# Mutating a nanobody against a Nocardia TetR-like protein

The target is a TetR-like C-terminal domain-containing protein from Nocardia fluminea: MLARPEPTGDLRADLLTELTATRAMLHEPATEQGMRVMIERAAVDPKFAEVKQALYRSGTSAARTTLTEAVARGDLPAELDVDLAIDQLHGPLFFRRLVANRTFDLDYVRAVLDDFLRIHSPKHPRQQGTS

The starting nanobody, numbered sequentially along its chain: EVQLVESGGGLVQPGGSLRLSCTASGMNSFFNSMGWYRQAPGNQRELAATILLNIPKTYADSVKGRFTISRDKNTVYLQMNSLKPEDTAVYYCHLEIFQLGGGDKDYWGQGTQVTVSS

Modelled complex:
Amino acid sequence: MLARPEPTGDLRADLLTELTATRAMLHEPATEQGMRVMIERAAVDPKFAEVKQALYRSGTSAARTTLTEAVARGDLPAELDVDLAIDQLHGPLFFRRLVANRTFDLDYVRAVLDDFLRIHSPKHPRQQGTS
Amino acid sequence: EVQLVESGGGLVQPGGSLRLSCTASGMNSFFNSMGWYRQAPGNQRELAATILLNIPKTYADSVKGRFTISRDKNTVYLQMNSLKPEDTAVYYCHLEIFQLGGGDKDYWGQGTQVTVSS
């Protein structure tokens, strides 16, 4: 697992940093192959499922922190479903690489991120409970 | 080529401690299990401890509470405390690389001697 830089408090920049690291891991052959085997084994073996869940928690922890702090600052809606947000940010990357068997570049990462931010942008001054 | 380099064996008095280490190189997958097996003279090789990625999974009953397996990336450690003469054995590092669709591969170190003697 790669260490990531300290968050800056800039939501887009911090999420881009996390998703760029995710892209790098998905394109590293050893990591990519290991993820496929882990998914296969976790489906039928509880010991592998436990390890997969631990890696999931560890691998999404920085993004989760960035999202929760952005909610606290009012940069994202107070009622944001953080689990869904994690899926919206990472899902397209994992699907393209592991299911569609395609590589992708940073333009794809930026497109996914910018679509996420557009969907969750407050319409007016950031307020809890209004979205 | 996968290679396993072991170290940390030696002679120690009963009640003493040793720490074994084993570094794996040449792997092309991060998803694997490492562990330690031991073989005393006249006995079959038997499991001491295993770790899946960095989560300890199995300890032999004879070593529970005294041995601790841990791992940092491609290096696995076995901390052996409260050593007994019965722990005297050649300790072998083991690596199992999991592959899609089966056909997992096993690799063994050359072994490092641990001797617990007064």

All structures here are predictions, and every effect on binding comes from scoring those modelled interfaces, not from experiment.

## Round 1: Phe30Ala + Phe31Leu + Phe98Val + Leu100Arg

In the nanobody's CDR1, Phe30 touches target Thr31 and Gly34, while Phe31 covers Gly34, Val37, Met38 and Phe48. In CDR3, Phe98 meets target Arg41 and Phe48, and Leu100 meets Arg36, Val37 and Glu40.

The variant is inferior by the score to the starting design, which remains the reference. It cannot be placed reliably on the target. Losing three aromatic rings may remove too much nonpolar surface.

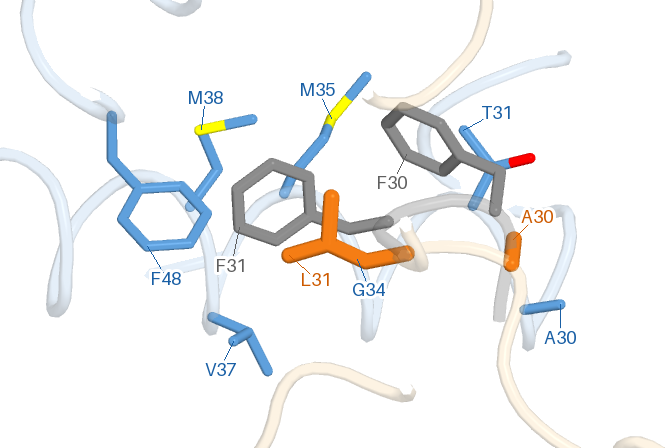
Phe31Leu and Phe30Ala near target Thr31, Gly34, Met38 and Phe48, with old side chains gray, new ones orange and target residues blue. Only one of the repeated predictions is pictured each time, with dashes for its possible hydrogen bonds; the discussion ignores those that don't recur across predictions.

## Round 2: Gly102Tyr

Gly102, in CDR3, only grazes target Arg41.

The score is essentially unchanged, so glycine stays. The tyrosine rests against Arg41, but this extra contact apparently adds little.

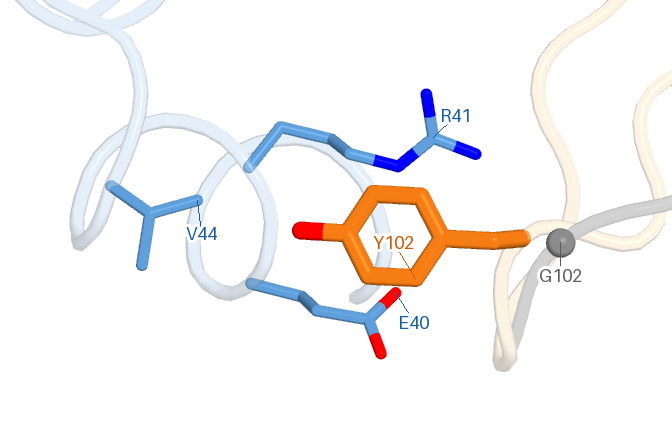
Gly102Tyr with target Glu40, Arg41 and Val44.

## Round 3: Leu53Gly + Ile55Arg + Phe98Asp + Asp104Tyr

In CDR2, Leu53 touches target Val51 and Leu55, and Ile55 touches Val51. In CDR3, Phe98 meets target Arg41 and Phe48, and Asp104 forms a salt bridge with Arg41.

This combination is far inferior and is dropped. No dependable pose emerges, plausibly because three hydrophobic side chains and a charge pair go at once.

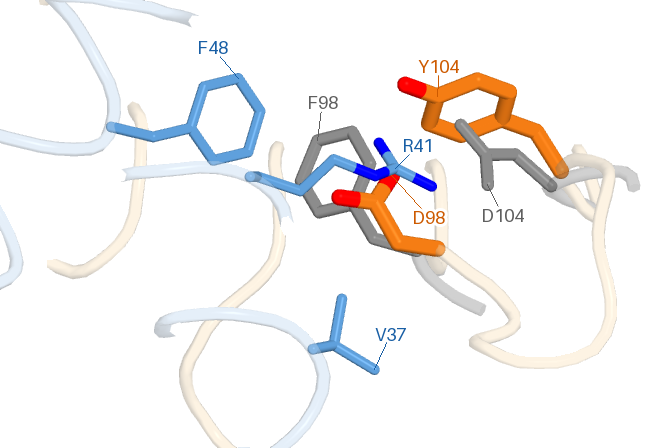
Phe98Asp and Asp104Tyr, overlaid on the earlier pose, with target Val37, Arg41 and Phe48.

## Round 4: Phe31Tyr + Leu52Glu + Phe98Pro + Gln99Tyr

Phe31, Phe98 and CDR2's Leu52 all touch target Phe48, with Leu52 also reaching Val51. The backbone of Gln99 hydrogen-bonds to target Arg41.

By the score, the variant is far inferior to the reference and is set aside. Its position is uncertain. A hydroxyl and a carboxylate may suit this oily patch poorly, and proline could distort CDR3.

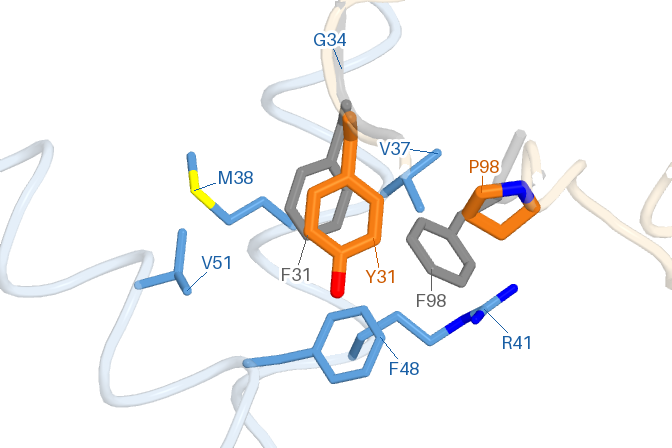
Phe31Tyr and Phe98Pro, overlaid on the earlier pose, with target Val37, Met38, Arg41 and Phe48.

## Round 5: Ser29Tyr + Leu52Tyr + Gly102Gln + Asp104Glu

CDR1's Ser29 brushes target Ala30 and Gly34, and Leu52 sits against Phe48 and Val51. Gly102 skims target Arg41, Asp104's salt-bridge partner.

The result is inferior, and the reference holds. All four side chains grow, so crowding is possible, but without a trustworthy pose the cause stays open.

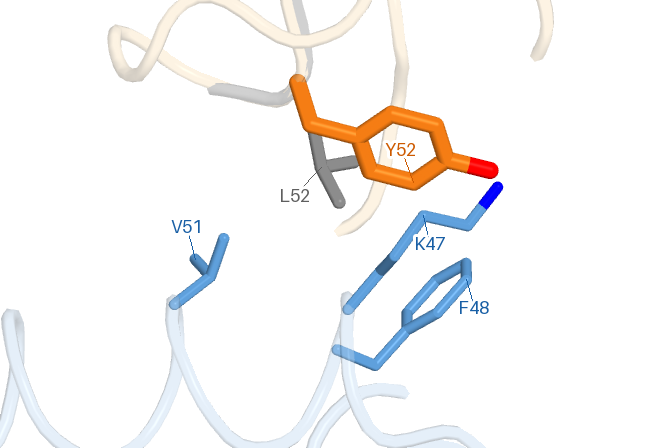
Leu52Tyr, overlaid on the earlier pose, with target Lys47, Phe48 and Val51.

## Round 6: Leu100Phe

Leu100 lies across target Arg36, Val37 and Glu40.

Phenylalanine is superior by the score and enters the reference. It touches the same three residues, and its broad ring probably covers the valine and the aliphatic stems of the charged pair more fully. Elsewhere, Phe98 gains target Val37, while the binder's Lys57 loses its salt bridge to Glu50.

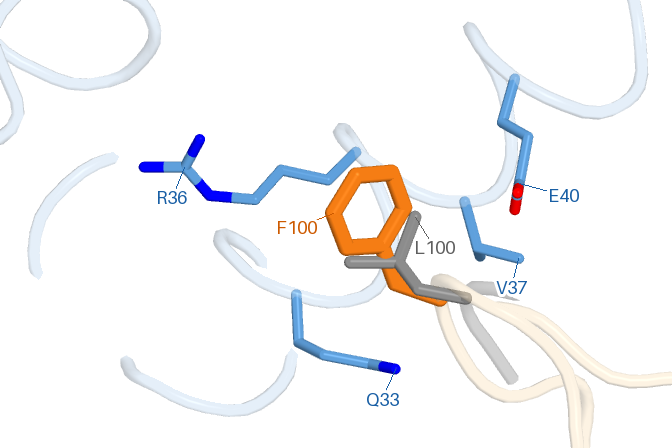
Leu100Phe with target Gln33, Arg36, Val37 and Glu40.

## Round 7: Phe30Ala

The ring of Phe30 rests on target Thr31 and Gly34.

Alanine proves far inferior, so phenylalanine stays. The methyl group reaches only the target's Ala30. Leu53 loses target Val51 and Phe98 loses Val37, although Lys57 regains Glu50 and touches Val51. Glycine leaves an opening on a helix surface, and a large ring is likely needed to fill the one at Gly34.

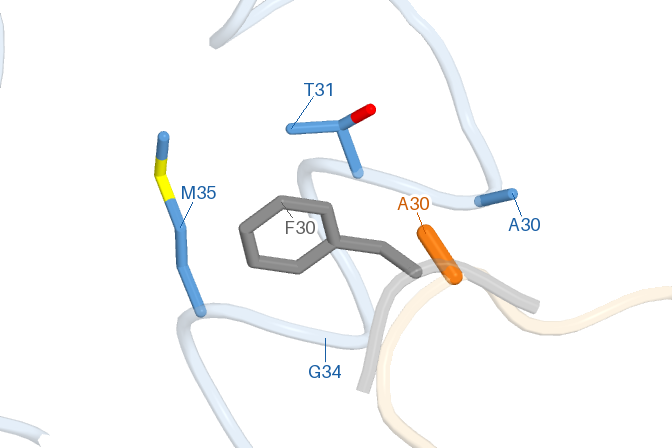
Phe30Ala with target Ala30, Thr31, Gly34 and Met35.

## Round 8: Pro56Arg

Pro56, in CDR2, makes a backbone hydrogen bond to target Lys47.

The mutant is superior and becomes the reference. Arginine lies along Lys47 and forms a salt bridge with target Glu50, so its length and charge probably both help. Ile55 gains target Ala54 and Leu55, while Leu53 loses Val51 and Lys57 loses Lys47.

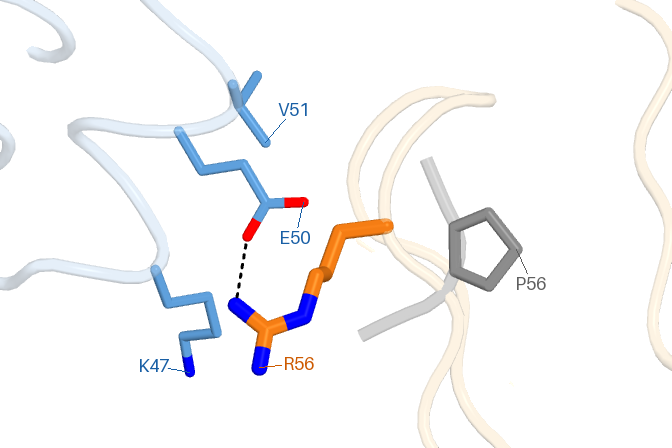
Pro56Arg with target Lys47, Glu50 and Val51.

## Round 9: Leu52Tyr + Leu53Val + Phe98Asp + Gly102Tyr

Leu52 now touches target Lys47 and Val51, and Leu53 touches Leu55. Phe98 contacts target Val37, Arg41 and Phe48, and Gly102 grazes Arg41.

The score puts this set far below the reference, and it is discarded. The model finds no convincing placement. Gly102Tyr was neutral alone, so suspicion falls on the others, especially an aspartate facing hydrophobic residues.

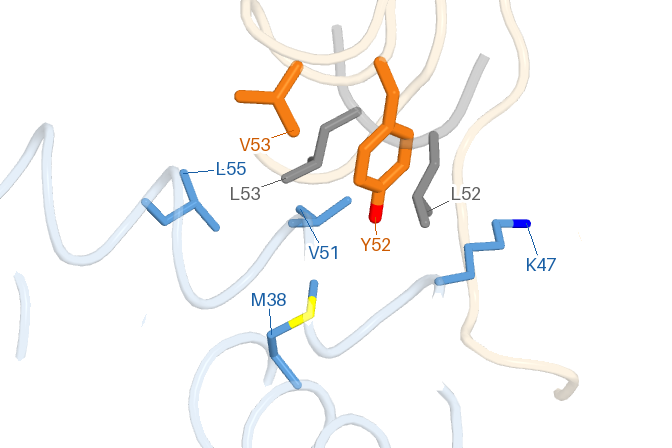
Leu52Tyr and Leu53Val with target Met38, Lys47, Val51 and Leu55.

## Round 10: Phe30Trp + Leu52Ile + Gln99Gly + Gly101Ser

Phe30 contacts target Thr31 and Gly34, and Leu52 contacts Lys47 and Val51. Gln99 and Gly101 make backbone hydrogen bonds to target Arg41 and Glu40, respectively.

Together the mutations are superior by the score, and all four join the reference. Trp30 keeps the old contacts and extends to target Ala30, Met35, Met38 and Leu55, while Ile52 adds Phe48. Both backbone bonds survive, and Ser101 adds a side-chain hydrogen bond to Glu40. Arg56 gains target Val51, and Phe98 loses Val37 and Arg41. Wider hydrophobic coverage and the new bond may both contribute, but the credit cannot be divided.

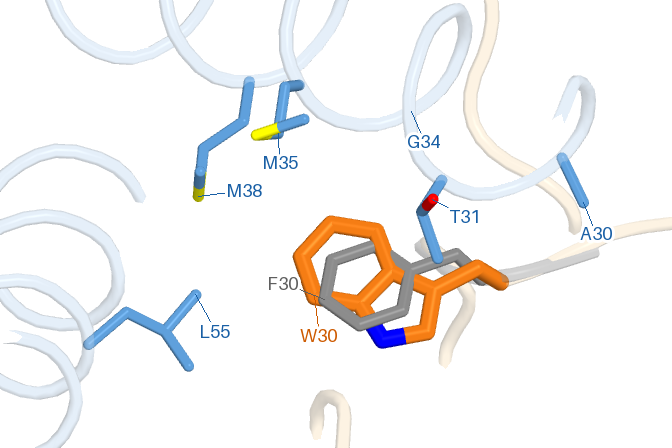
Phe30Trp with target Ala30, Thr31, Gly34, Met35, Met38 and Leu55.

## Round 11: Arg56His

Arg56 touches target Lys47 and Val51 and pairs with Glu50.

Histidine is inferior, and arginine is kept. The ring still meets Lys47 but misses Val51, and a hydrogen bond to Glu50 replaces the salt bridge. Ser101 also loses its side-chain bond to target Glu40. Histidine is probably too short and too weakly charged to substitute.

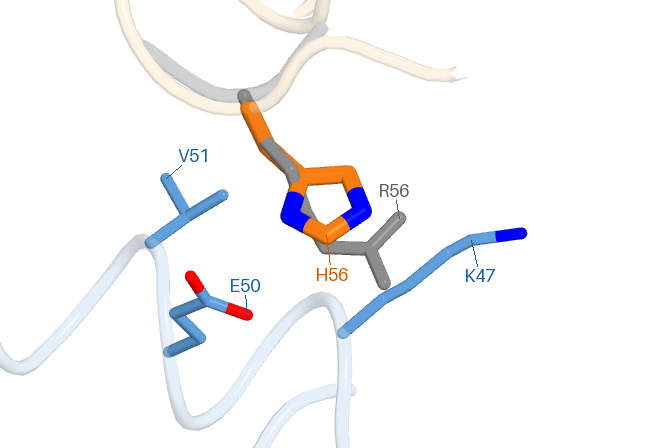
Arg56His with target Lys47, Glu50 and Val51.

## Round 12: Gly103Asn

Gly103, in CDR3, has no lasting contact with the target.

The two designs score about level, and the reference stands. Asparagine also stays clear of the target, which likely explains the tie. Trp30 loses target Ala30 at no evident cost.

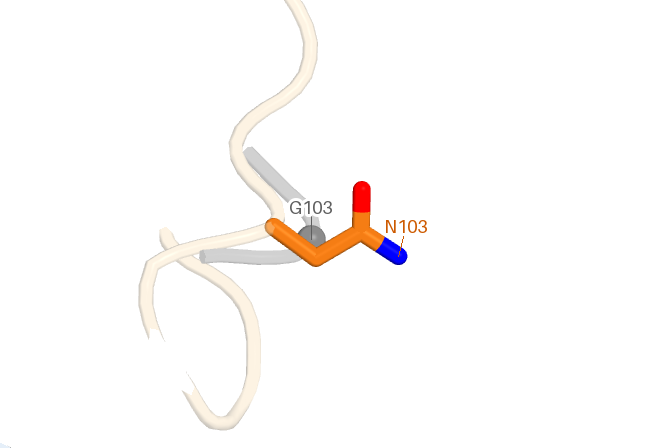
Gly103Asn, with no target residue near enough to draw.

## Round 13: Phe98Asn

Phe98 now touches only target Phe48.

The variant is far inferior by the score and is not kept. Asparagine still reaches Phe48, while Trp30 loses target Met38 and Phe100 gains Gln33. These modest shifts hardly explain so large a drop. A polar amide may be a poor partner for Phe48, or the lost ring may help shape CDR3.

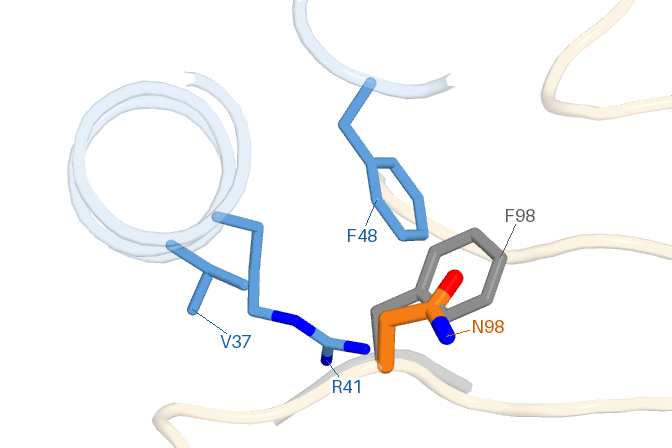
Phe98Asn with target Val37, Arg41 and Phe48.

## Round 14: Phe31Tyr + Ile55Met + Phe98Glu + Phe100Asn

Phe31 covers target Gly34, Val37, Met38 and Phe48, and Ile55 meets Ala54 and Leu55. Phe98 touches target Phe48, and Phe100 spans Arg36, Val37 and Glu40.

Far inferior to the reference, this variant is abandoned. Its binding mode is unresolved. Making three phenylalanine positions more polar probably undermines the hydrophobic interface.

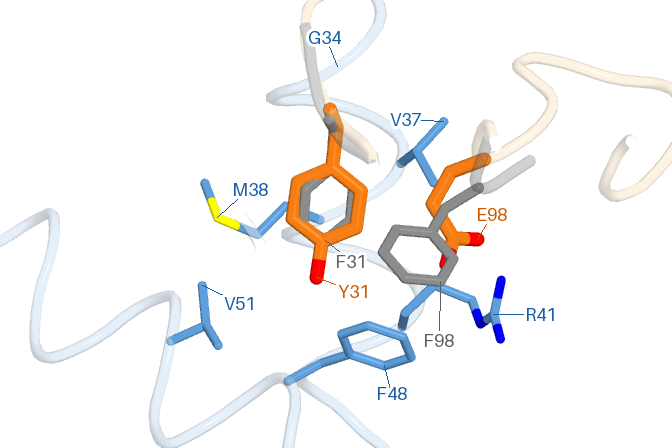
Phe31Tyr and Phe98Glu, overlaid on the earlier pose, with target Val37, Met38, Arg41 and Phe48.

## Round 15: Ile52Leu + Asn54Thr + Gly99Gln + Ser101Gly

Ile52 touches target Lys47, Phe48 and Val51, while CDR2's Asn54 has no consistent partner. Gly99 bonds to target Arg41 through its backbone, and Ser101 to Glu40 through backbone and side chain.

The outcome is far inferior, leaving the reference in place. Leu52 misses Phe48, the side-chain bond to Glu40 disappears, and Thr54 stays unengaged. Both backbone bonds persist, Arg56 loses target Val51 and Phe98 regains Arg41. Three of these mutations reverse round 10, suggesting that Trp30 was not its only useful change, though Asn54Thr clouds the comparison.

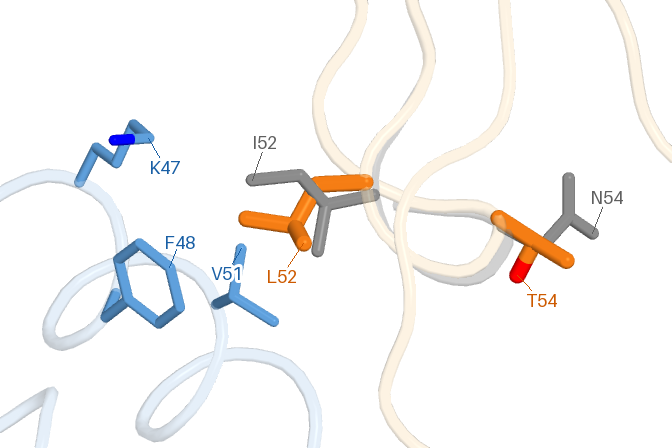
Ile52Leu and Asn54Thr with target Lys47, Phe48 and Val51.

## Round 16: Asn28Asp + Phe31Leu + Ile52Phe + Asp104Glu

CDR1's Asn28 skims target Ala30, and Phe31 covers Gly34, Val37, Met38 and Phe48. Ile52 meets target Lys47, Phe48 and Val51, and Asp104 pairs with Arg41.

This set is inferior by the score and is left behind. Asp28 and Glu104 preserve the old contacts. Leu31 falls short of target Phe48, Phe52 adds Met38, and Trp30 loses Met35 and Met38. Moving a ring from position 31 to 52 may disturb the fit around these methionines.

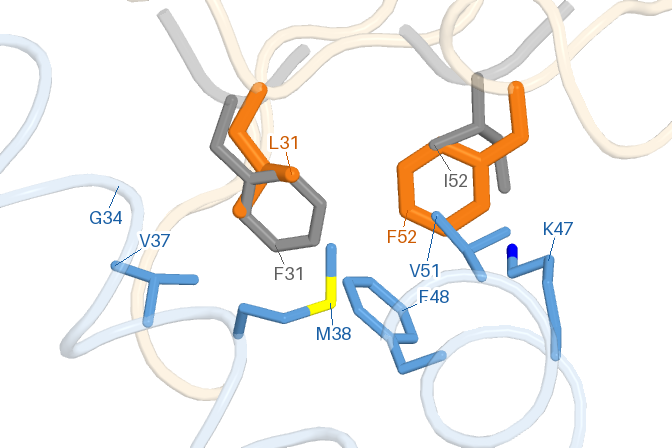
Phe31Leu and Ile52Phe with target Val37, Met38, Phe48 and Val51.

## Round 17: Leu53Lys

Leu53 leans against target Leu55.

The score barely moves, so leucine is retained. Lysine keeps the contact, presumably through its aliphatic stem, and Trp30 loses target Ala30.

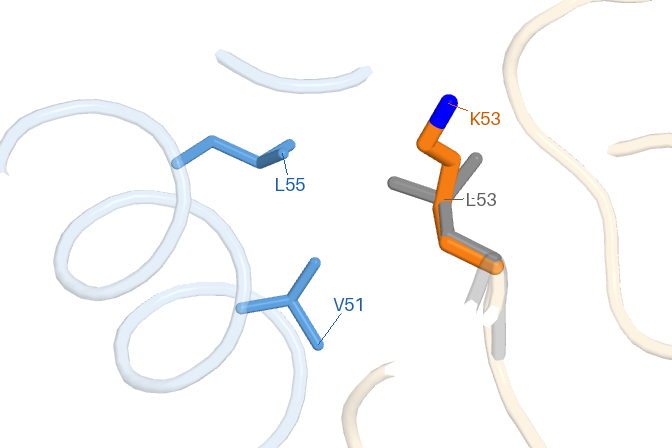
Leu53Lys with target Val51 and Leu55.

## The final design

The best design is the reference from round 10, carrying Phe30Trp + Leu52Ile + Pro56Arg + Gln99Gly + Leu100Phe + Gly101Ser. It is far superior to the start by the score, with a confidently predicted interface.

Its sequence: EVQLVESGGGLVQPGGSLRLSCTASGMNSWFNSMGWYRQAPGNQRELAATIILNIRKTYADSVKGRFTISRDKNTVYLQMNSLKPEDTAVYYCHLEIFGFSGGDKDYWGQGTQVTVSS

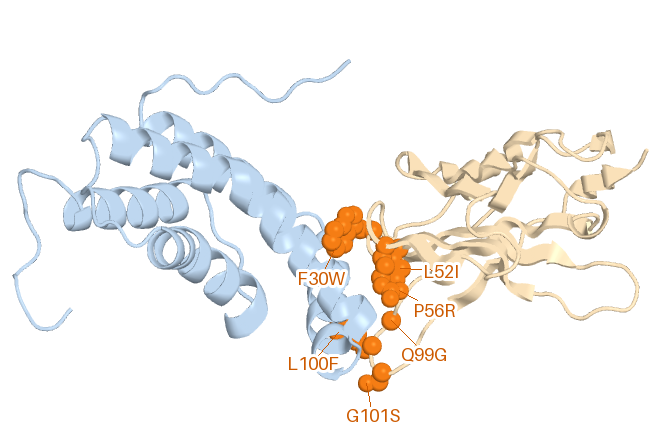
The final complex, with the target pale blue, the binder pale orange and side chains that differ from the start as orange spheres.

## What this target wants from a binder

The predictions favor large aromatic side chains against the target's helices: Trp30 and Phe31 around target Gly34 and Met38, Phe98 against Phe48, and Phe100 over Arg36, Val37 and Glu40. Ile52 and Ile55 extend the hydrophobic surface toward target Val51, Ala54 and Leu55. Single mutations support the rings at positions 30, 98 and 100, while evidence for 31, 52 and 55 comes only from combinations.

Among polar contacts, they favor a long, positive side chain at 56 to reach target Glu50. The best model also pairs Asp104 and the Gly99 backbone with target Arg41, and Ser101 with Glu40, though none was tested alone. Binder positions 53, 102 and 103 each tolerate the one substitution tried in isolation.

The predictions argue against a small residue at 30, a polar one at 98, histidine in place of Arg56, and removing several hydrophobic contacts at once.